# Nanobody edits at the surface of a DUF2922 protein

## The starting design

The target is a DUF2922 domain-containing protein from Bacillales, possibly represented here by a single domain, and the binder is a nanobody (VHH). All structures and binding effects below are computational predictions, not measurements.

Target sequence: MTKRIELRFSNEDGRNVTVAVDSPVDPVDPQAVEAAMDAVLNEDVFYSSGGSITAKRDARIVERTVDTVFEA

Starting nanobody: QVQLQESGGGLVQAGGSLRLSCAASGNISSFNTMGWYRQAPGKERELVASISSSGRTSYADSVKGRFTISRDNAKNTVYLQMNSLKPEDTAVYYCAAYGITIIDARRFRISLDIYWGQGTQVTVSS

The predicted pose of the binder on its target:
């Protein structure tokens, strides 16, 4: 039951770039998420094979659960 | 650690104006958005206005046209000009800052932290 926030962008080649938030804010505040995305756009510190990050696409919460159905 | 200090609250008559200030000190990331929230007695804290480091603003519908947010990035200070105040604006106003730390630029990982001020009381009398 681990949640993370994925910030999704386009690079100069028009390809997807995902930035993951390791310490998610609780509760998730859409304004904090947009602030994070704007900050990423304002800094050219992320290395992408398709160039710099140029545009916001969306942000999503990703939650993963695991049910063990067999144990040796 | 980031500290936020609000000032400028007080008692004002309906129709009046107040200007709030919030100065951030400490190791705040240059990648930040600042804003104002408010909490009236018996109600949940609500967003009033925010401004990104690039100057993008957002306002609650209830304050659009009456409140203006601005910031001075050199001083890490955000301002809220509140005009045409109504009794319904009575609340404790909290400054907030959303700081971003790059954890691993090559793996595209960051952390996001929210910092809160202690609040300043705004009271609007009828």
């Amino acid at each position: 039951m681990t949640k993370r926030i994925e910030l999704r962008f386009s690079n100069e080649d028009g390809r997807n770039v995902t930035v993951a938030v390791d310490s998610p804010v609780d509760p998730v505040d859409p304004q904090a998420v947009e602030a994070a995305m704007d900050a990423v756009l304002n800094e050219d510190v992320f290395y992408s094979s398709g160039g710099s990050i140029t545009a916001k696409r969306d942000a999503r919460i990703v939650e993963r659960t695991v049910d063990t159905v067999f144990e040796a | 650690q980031v500290q936020l200090q609000e000032s400028g609250g007080g008692l004002v008559q309906a129709g009046g104006s107040l200007r709030l200030s919030c100065a951030a000190s400490g190791n705040i990331s240059s990648f930040n958005t600042m804003g104002w929230y408010r909490q009236a007695p018996g109600k949940e804290r609500e967003l009033v206005a925010s401004i990104s480091s690039s100057g993008r603003t957002s306002y609650a519908d209830s304050v659009k046209g009456r409140f203006t947010i601005s910031r001075d990035n050199a001083k890490n200070t955000v301002y809220l000009q509140m005009n045409s105040l109504k009794p319904e604006d009575t609340a404790v106003y909290y400054c907030a800052a959303y700081g971003i730390t790059i954890i691993d630029a090559r793996r595209f990982r960051i952390s996001l932290d929210i910092y809160w001020g202690q609040g300043t009381q705004v009271t609007v009398s009828s």

Residues are numbered sequentially along each chain, not by an antibody scheme.

The nanobody meets the target mainly through CDR3. Binder Y98 and I100 rest on a target helix, at A32, A35, A36 and A39, while binder I102 and A105 cover the target loop around F46. Binder F108 and I110 lie along the target's V17–V21 strand, and their backbones hydrogen-bond to target A20 and D22. Binder R109 forms a salt bridge with target D22, and binder L112 touches target V25.

Each design edits the current lead, the best design up to that point, and is compared with it.

## CDR2 and CDR1 beside the helix

Design 1 makes the CDR2 edit R56→S, and computed binding goes up. The arginine forms salt bridges with target E34 and D38 but also sits near the like-charged target K56. Serine gives these up and hydrogen-bonds through its backbone to target Q31. Binder Y98 gains a hydrogen bond to the backbone of target D29, and binder I114 reaches target P27. Relief of repulsion and a better seating may outweigh the lost salt bridges. This design becomes the current lead.

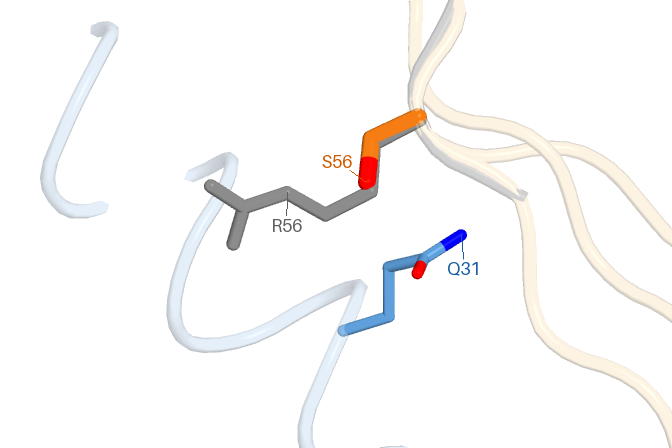
R56→S beside target Q31, with the old binder laid onto the new pose; in the close-ups the old side chain is gray, the new one orange and target residues blue. Throughout, dashed lines are the polar contacts of just the one model drawn; the discussion ignores those that don't recur across predictions.

With N32→H in CDR1, design 2 has a weaker modelled interaction and is dropped. Neither side chain touches the target consistently, so direct contacts do not explain the result. The effect may be indirect, since the newly gained contacts of binder Y98 and I114 disappear.

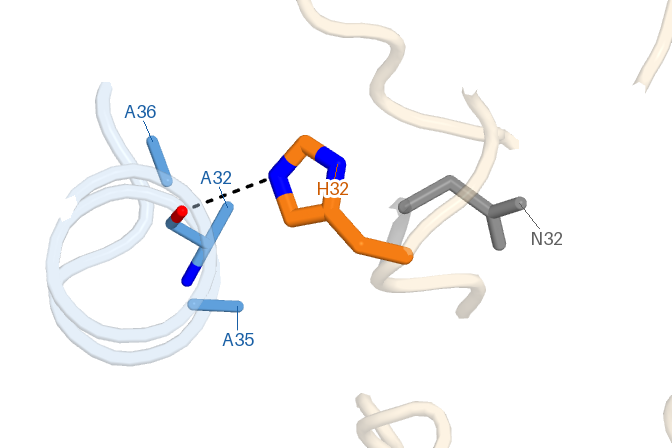
N32→H near target A32, A35 and A36.

## The nonpolar contacts of CDR3

Design 3 combines I100→S and A105→N, which together are predicted to be severely damaging. In the current lead, binder I100 rests on target A36, and binder A105 on target V45 and F46. The variant has no reliable pose and is discarded. Polar groups probably suit these nonpolar surfaces poorly, though neither edit can be blamed individually.

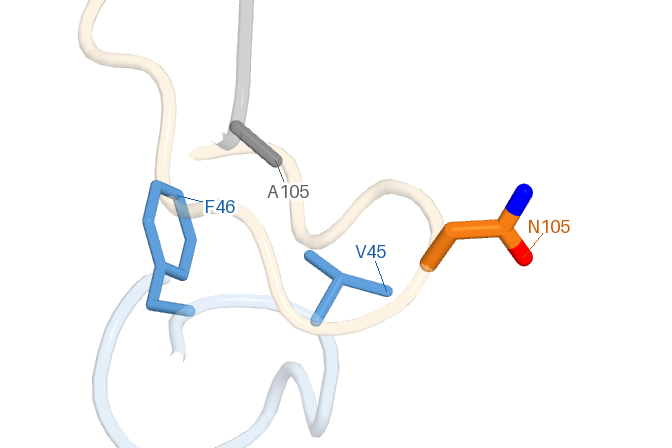
A105→N near target V45 and F46, with the variant laid onto the earlier pose.

In design 4, I102→H and I110→S send computed binding sharply down. Binder I102 lies against target E43 and F46, while binder I110 spans target V19, V21 and F46. With both replaced, no placement of the nanobody is dependable. Loss of hydrophobic cover around target F46 is a plausible cause, and the pair is rejected.

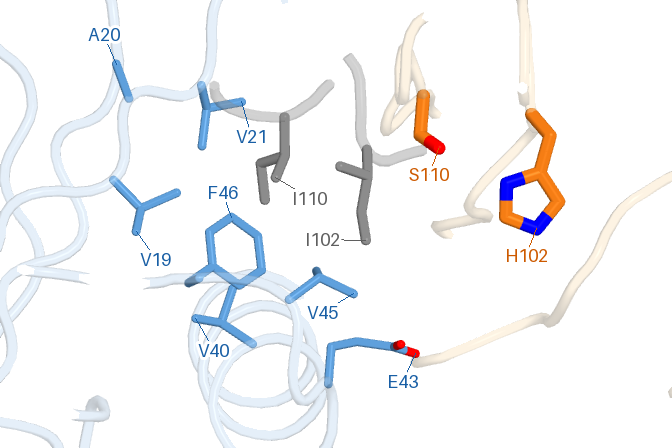
I110→S and I102→H among target V19, V21, E43 and F46, with the variant laid onto the earlier pose.

Design 5 tries I110→L alone, and the modelled interaction gets weaker. Leucine keeps the backbone hydrogen bonds and the contacts with target V19 and V21, but misses target F46. Binder I114 and W116 also leave target P27. The two isomers differ only in where they branch, which suggests that shape matters here as well as hydrophobicity. Isoleucine stays.

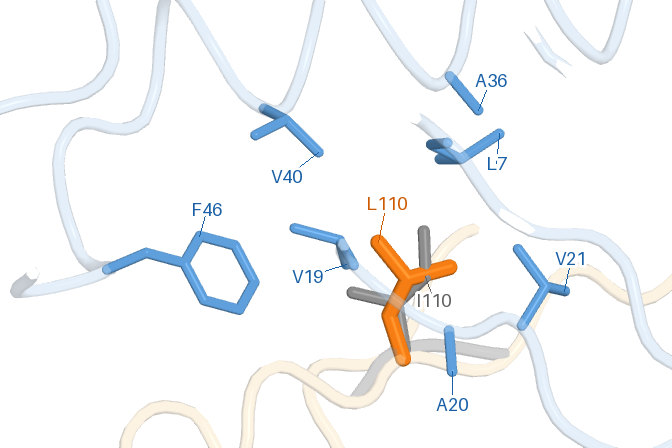
I110→L among target V19, A20, V21 and F46.

## The loop leading into the helix

Design 6 pairs S56→A with Y98→W, and computed binding goes down. Binder Y98 lies against target V25, D29 and A32 and hydrogen-bonds to the backbone at target P27 and D29. Tryptophan, bulkier and without the hydroxyl, keeps only the contact with A32. Binder A56 loses the bond to target Q31, and binder I114 and W116 slip off target P27, although binder I100 gains target A39. Either edit could be responsible, and neither is kept.

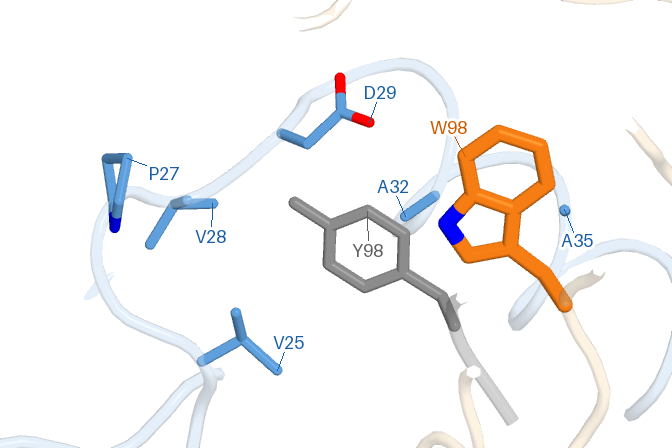
Y98→W beside target V25, P27, D29 and A32.

The single edit Y98→G in design 7 is predicted to be highly damaging. Glycine removes both the ring and the hydroxyl, and the nanobody no longer has a trustworthy pose. The tyrosine, which is retained, therefore appears to be an anchor, although glycine may also loosen the base of CDR3.

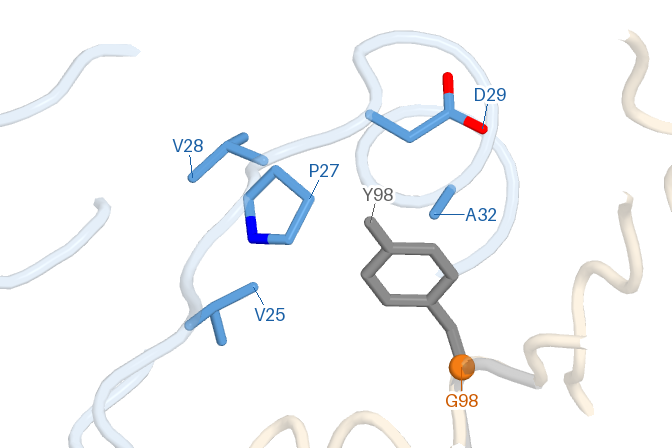
Y98→G near target V25, P27, D29 and A32, with the variant laid onto the earlier pose.

## The helix face and the strand edge

Design 8 introduces I100→Y and F108→R, a combination predicted to be advantageous. Where isoleucine touches only target A36, tyrosine extends over A36, A39, V40 and E43 and hydrogen-bonds to E43. Binder R108 keeps the phenylalanine's contacts with target V17, V19 and F46. It stops packing against target Y47 and S48, but adds target T18 and hydrogen-bonds to the backbone of T18 and Y47. Arginine can lay its aliphatic stem on nonpolar groups while its tip donates bonds to carbonyls.

Binder N32 now engages target A32 and A35, and binder A105 pairs backbones with target Y47, while binder I102 leaves target E43. The edits share the credit, and both enter the current lead.

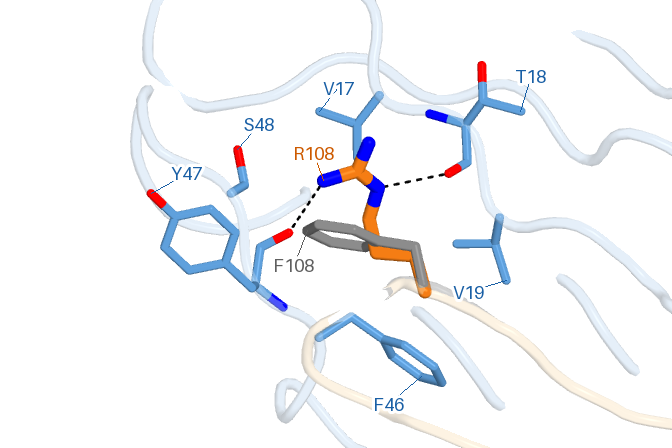
F108→R among target V17, T18, V19, F46 and Y47.

N32→Q and Y100→F, in design 9, weaken the modelled interaction. Phenylalanine keeps the nonpolar helix contacts but loses target E43. The longer glutamine touches target A39 in place of A35 and gives up the hydrogen bond to the backbone of target A32. Binder Y98 also loses its bond to target D29. New contacts from binder I102 and L112 apparently do not compensate, and both edits are dropped.

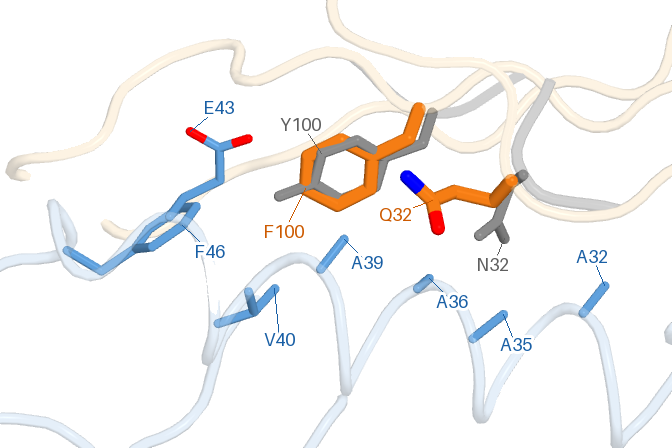
Y100→F and N32→Q along target A32, A35, A36, A39, V40 and E43.

Design 10 carries A105→P, which is predicted to be tolerated, with essentially no change in binding. Proline preserves the contacts with target V45 and F46 and the backbone bond with target Y47. Gains at binder I102 and L112 seem to offset losses at binder N32 and R106. The current lead keeps alanine.

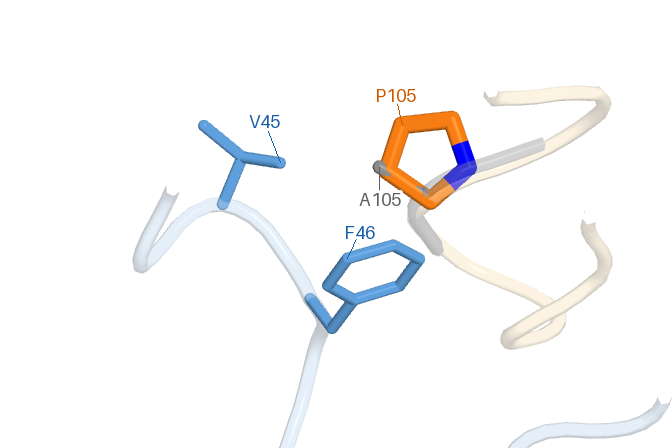
A105→P against target V45 and F46.

## The rim of the interface

Computed binding goes up with the CDR1 edit F31→I in design 11. Neither residue contacts the target consistently, and the only new contact is between binder L112 and target V25. A shift in loop packing is possible, but the contacts leave the gain largely unexplained. The edit is carried forward.

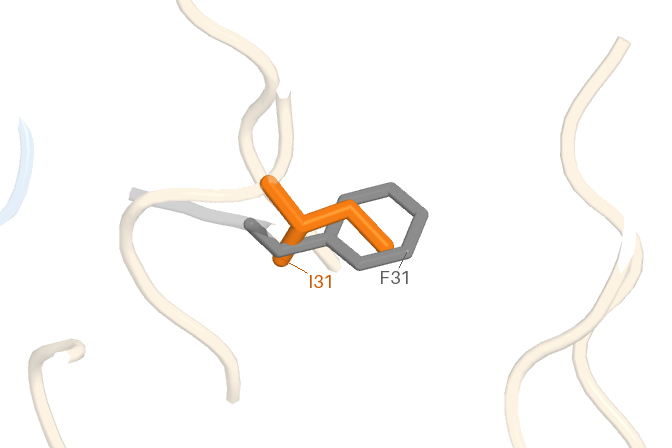
F31→I, with no target residue close enough to be drawn.

Design 12 makes the CDR3 edit S111→T, and computed binding goes down. Serine only grazes target V21, and threonine brushes target D22 and S23 as well. No lost contact accounts for the decline, though the extra methyl might crowd the neighbouring backbone pairing. Serine remains.

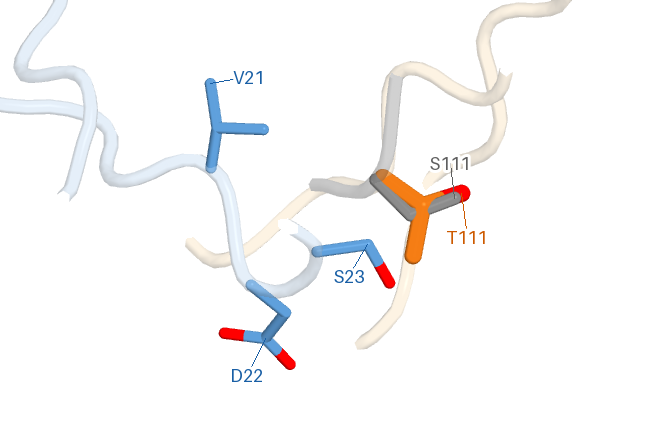
S111→T beside target V21, D22 and S23.

## Around target D29 and Q31

In design 13, S58→D and Y98→R make the modelled interaction much weaker. CDR2 position 58 only skims target Q31 with either residue. Binder R98 forms a salt bridge with target D29, but loses the tyrosine's contact with target V25 and its bonds to the loop backbone. Binder N32, S50 and S52 also lose contacts, while binder L112 gains target V21. The aspartate, added near an acidic surface, may contribute to the decline. The salt bridge does not rescue the pair, which is discarded.

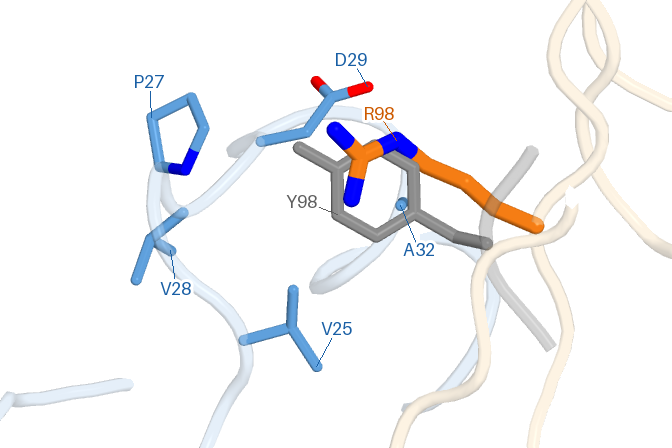
Y98→R beside target V25, P27, D29 and A32.

Design 14 combines N32→I with S50→G in CDR2, and the modelled interaction gets stronger. Isoleucine trades the hydrogen bond to target A32 for packing on target A35 and A36, a natural match for an alanine-rich face. Glycine surrenders the serine's hydrogen bonds to target D29 and Q31, but binder T33 now touches Q31 and binder S58 hydrogen-bonds to it. Binder S52 and L112 lose contacts, as does the hydroxyl of binder Y100, so its bond to target E43 seems dispensable. The two edits cannot be credited separately, and both pass into the current lead.

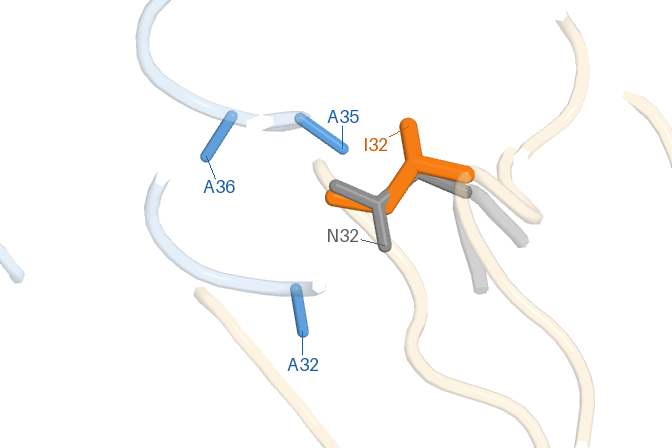
N32→I against target A32, A35 and A36.

## The strand edge and the F46 loop

A105→F and R108→W, in design 15, are predicted to be damaging. Binder F105 keeps target F46 but loses target V45 and the backbone bond with target Y47. Tryptophan spreads onto target Y47, S48 and I53, yet loses both the packing and the hydrogen bond at target T18. Binder Y100 gains target E43, but binder I103 leaves target D22 and binder I110 leaves target F46. The larger rings may disturb the seating of CDR3, and neither is adopted.

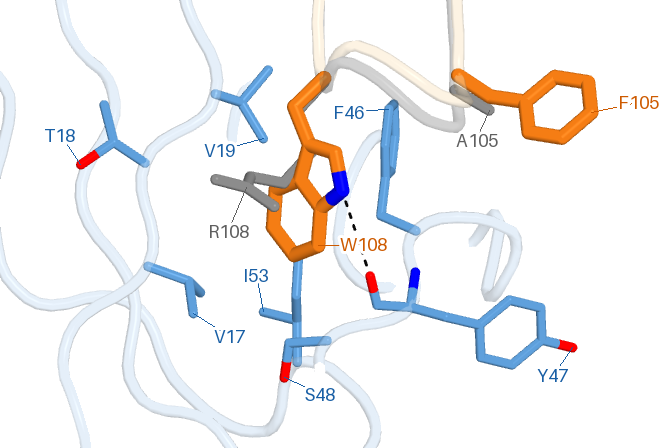
R108→W and A105→F near target V17, T18, V19, F46, Y47 and I53.

Design 16 isolates R108→W, and computed binding goes down. Tryptophan still hydrogen-bonds to the backbone of target Y47 but loses target V17 and T18, and binder A105 loses its bond to Y47. Both tryptophan designs lack the link to T18, suggesting that arginine's ability to bridge the strand and the loop matters. Arginine stays.

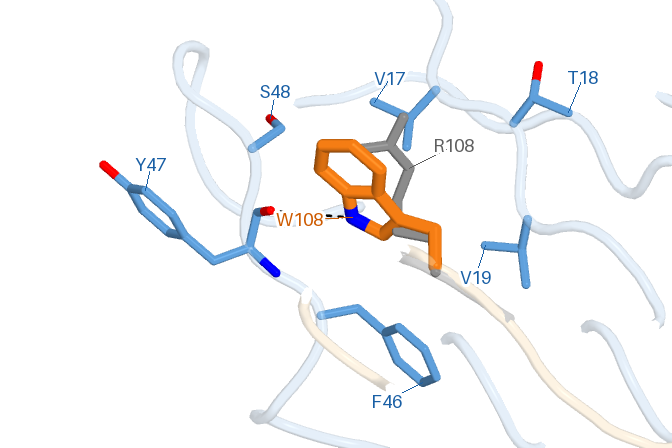
R108→W among target V17, T18, V19, F46 and Y47.

Design 17 applies A105→P to the current lead, and computed binding is about level. Proline again reproduces alanine's contacts with target V45, F46 and Y47. Binder Y100 recovers its hydrogen bond to target E43 without evident benefit, and the edit is not carried forward.

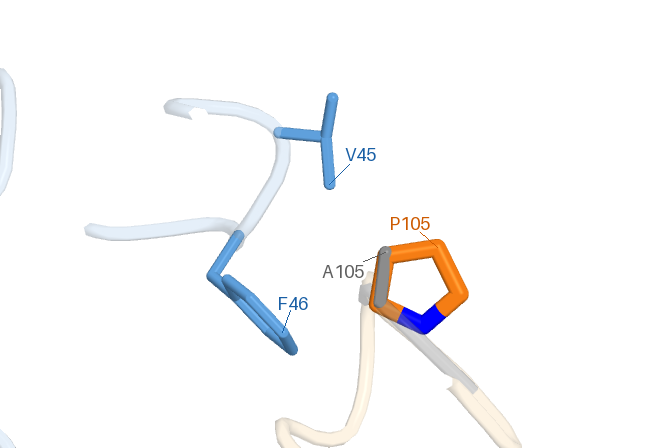
A105→P beside target V45 and F46.

With R108→G and I110→P, design 18 shows a steep fall in computed binding. The nanobody adopts a different pose, in which binder G108 only brushes target F46 and Y47 and binder P110 touches only F46. The backbone bonds to target A20 and D22 are gone. Glycine has no side chain and proline has no amide hydrogen to donate, so either could undermine the strand pairing. Both are rejected.

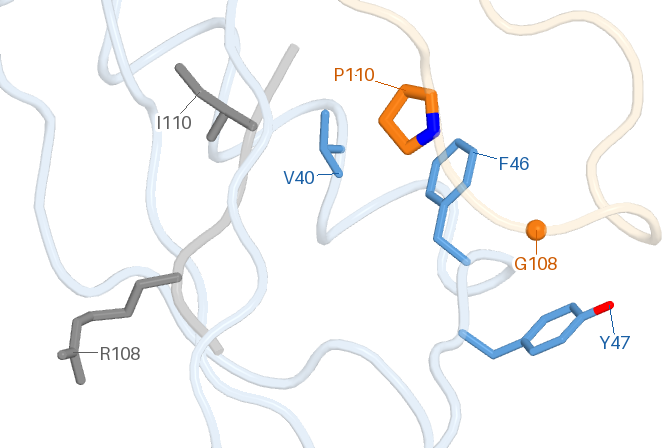
I110→P and R108→G near target V40, F46 and Y47, with the old binder laid onto the new pose.

## The whole interface

Design 14 is the best overall, with a confidently modelled interface and far stronger predicted binding than the start. It carries F31→I, N32→I, S50→G, R56→S, I100→Y and F108→R.

Final nanobody: QVQLQESGGGLVQAGGSLRLSCAASGNISSIITMGWYRQAPGKERELVAGISSSGSTSYADSVKGRFTISRDNAKNTVYLQMNSLKPEDTAVYYCAAYGYTIIDARRRRISLDIYWGQGTQVTVSS

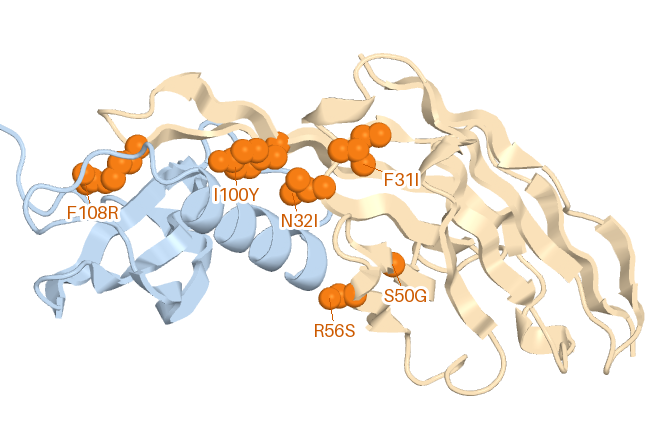
The final complex, with the target pale blue, the binder pale orange and side chains that differ from the start as orange spheres.

The predictions favor a CDR3 that pairs its backbone with target A20 and D22 while covering the nonpolar surface around target V19, V21 and F46. Isoleucine suits binder position 110 better than leucine. At binder position 108, arginine is preferred to tryptophan, apparently because it links the backbones of target T18 and Y47. Binder I102 and a compact alanine or proline at position 105 complete the cover of target F46.

At the target's V25–D29 loop, the predictions favor tyrosine at binder position 98, offering both a ring and a hydroxyl. The alanine-rich helix appears to suit nonpolar surfaces, supplied by binder I32 and Y100, although each arrives alongside another edit. Serine is favored at binder positions 56 and 111, and isoleucine at 31 for reasons that remain unclear.

The predictions argue against removing the binder's Y98 side chain, placing polar residues on the nonpolar patches, or combining glycine and proline in the strand-pairing segment. They also caution against choosing residues for salt bridges alone, since the best design does without the starting ones to target E34 and D38.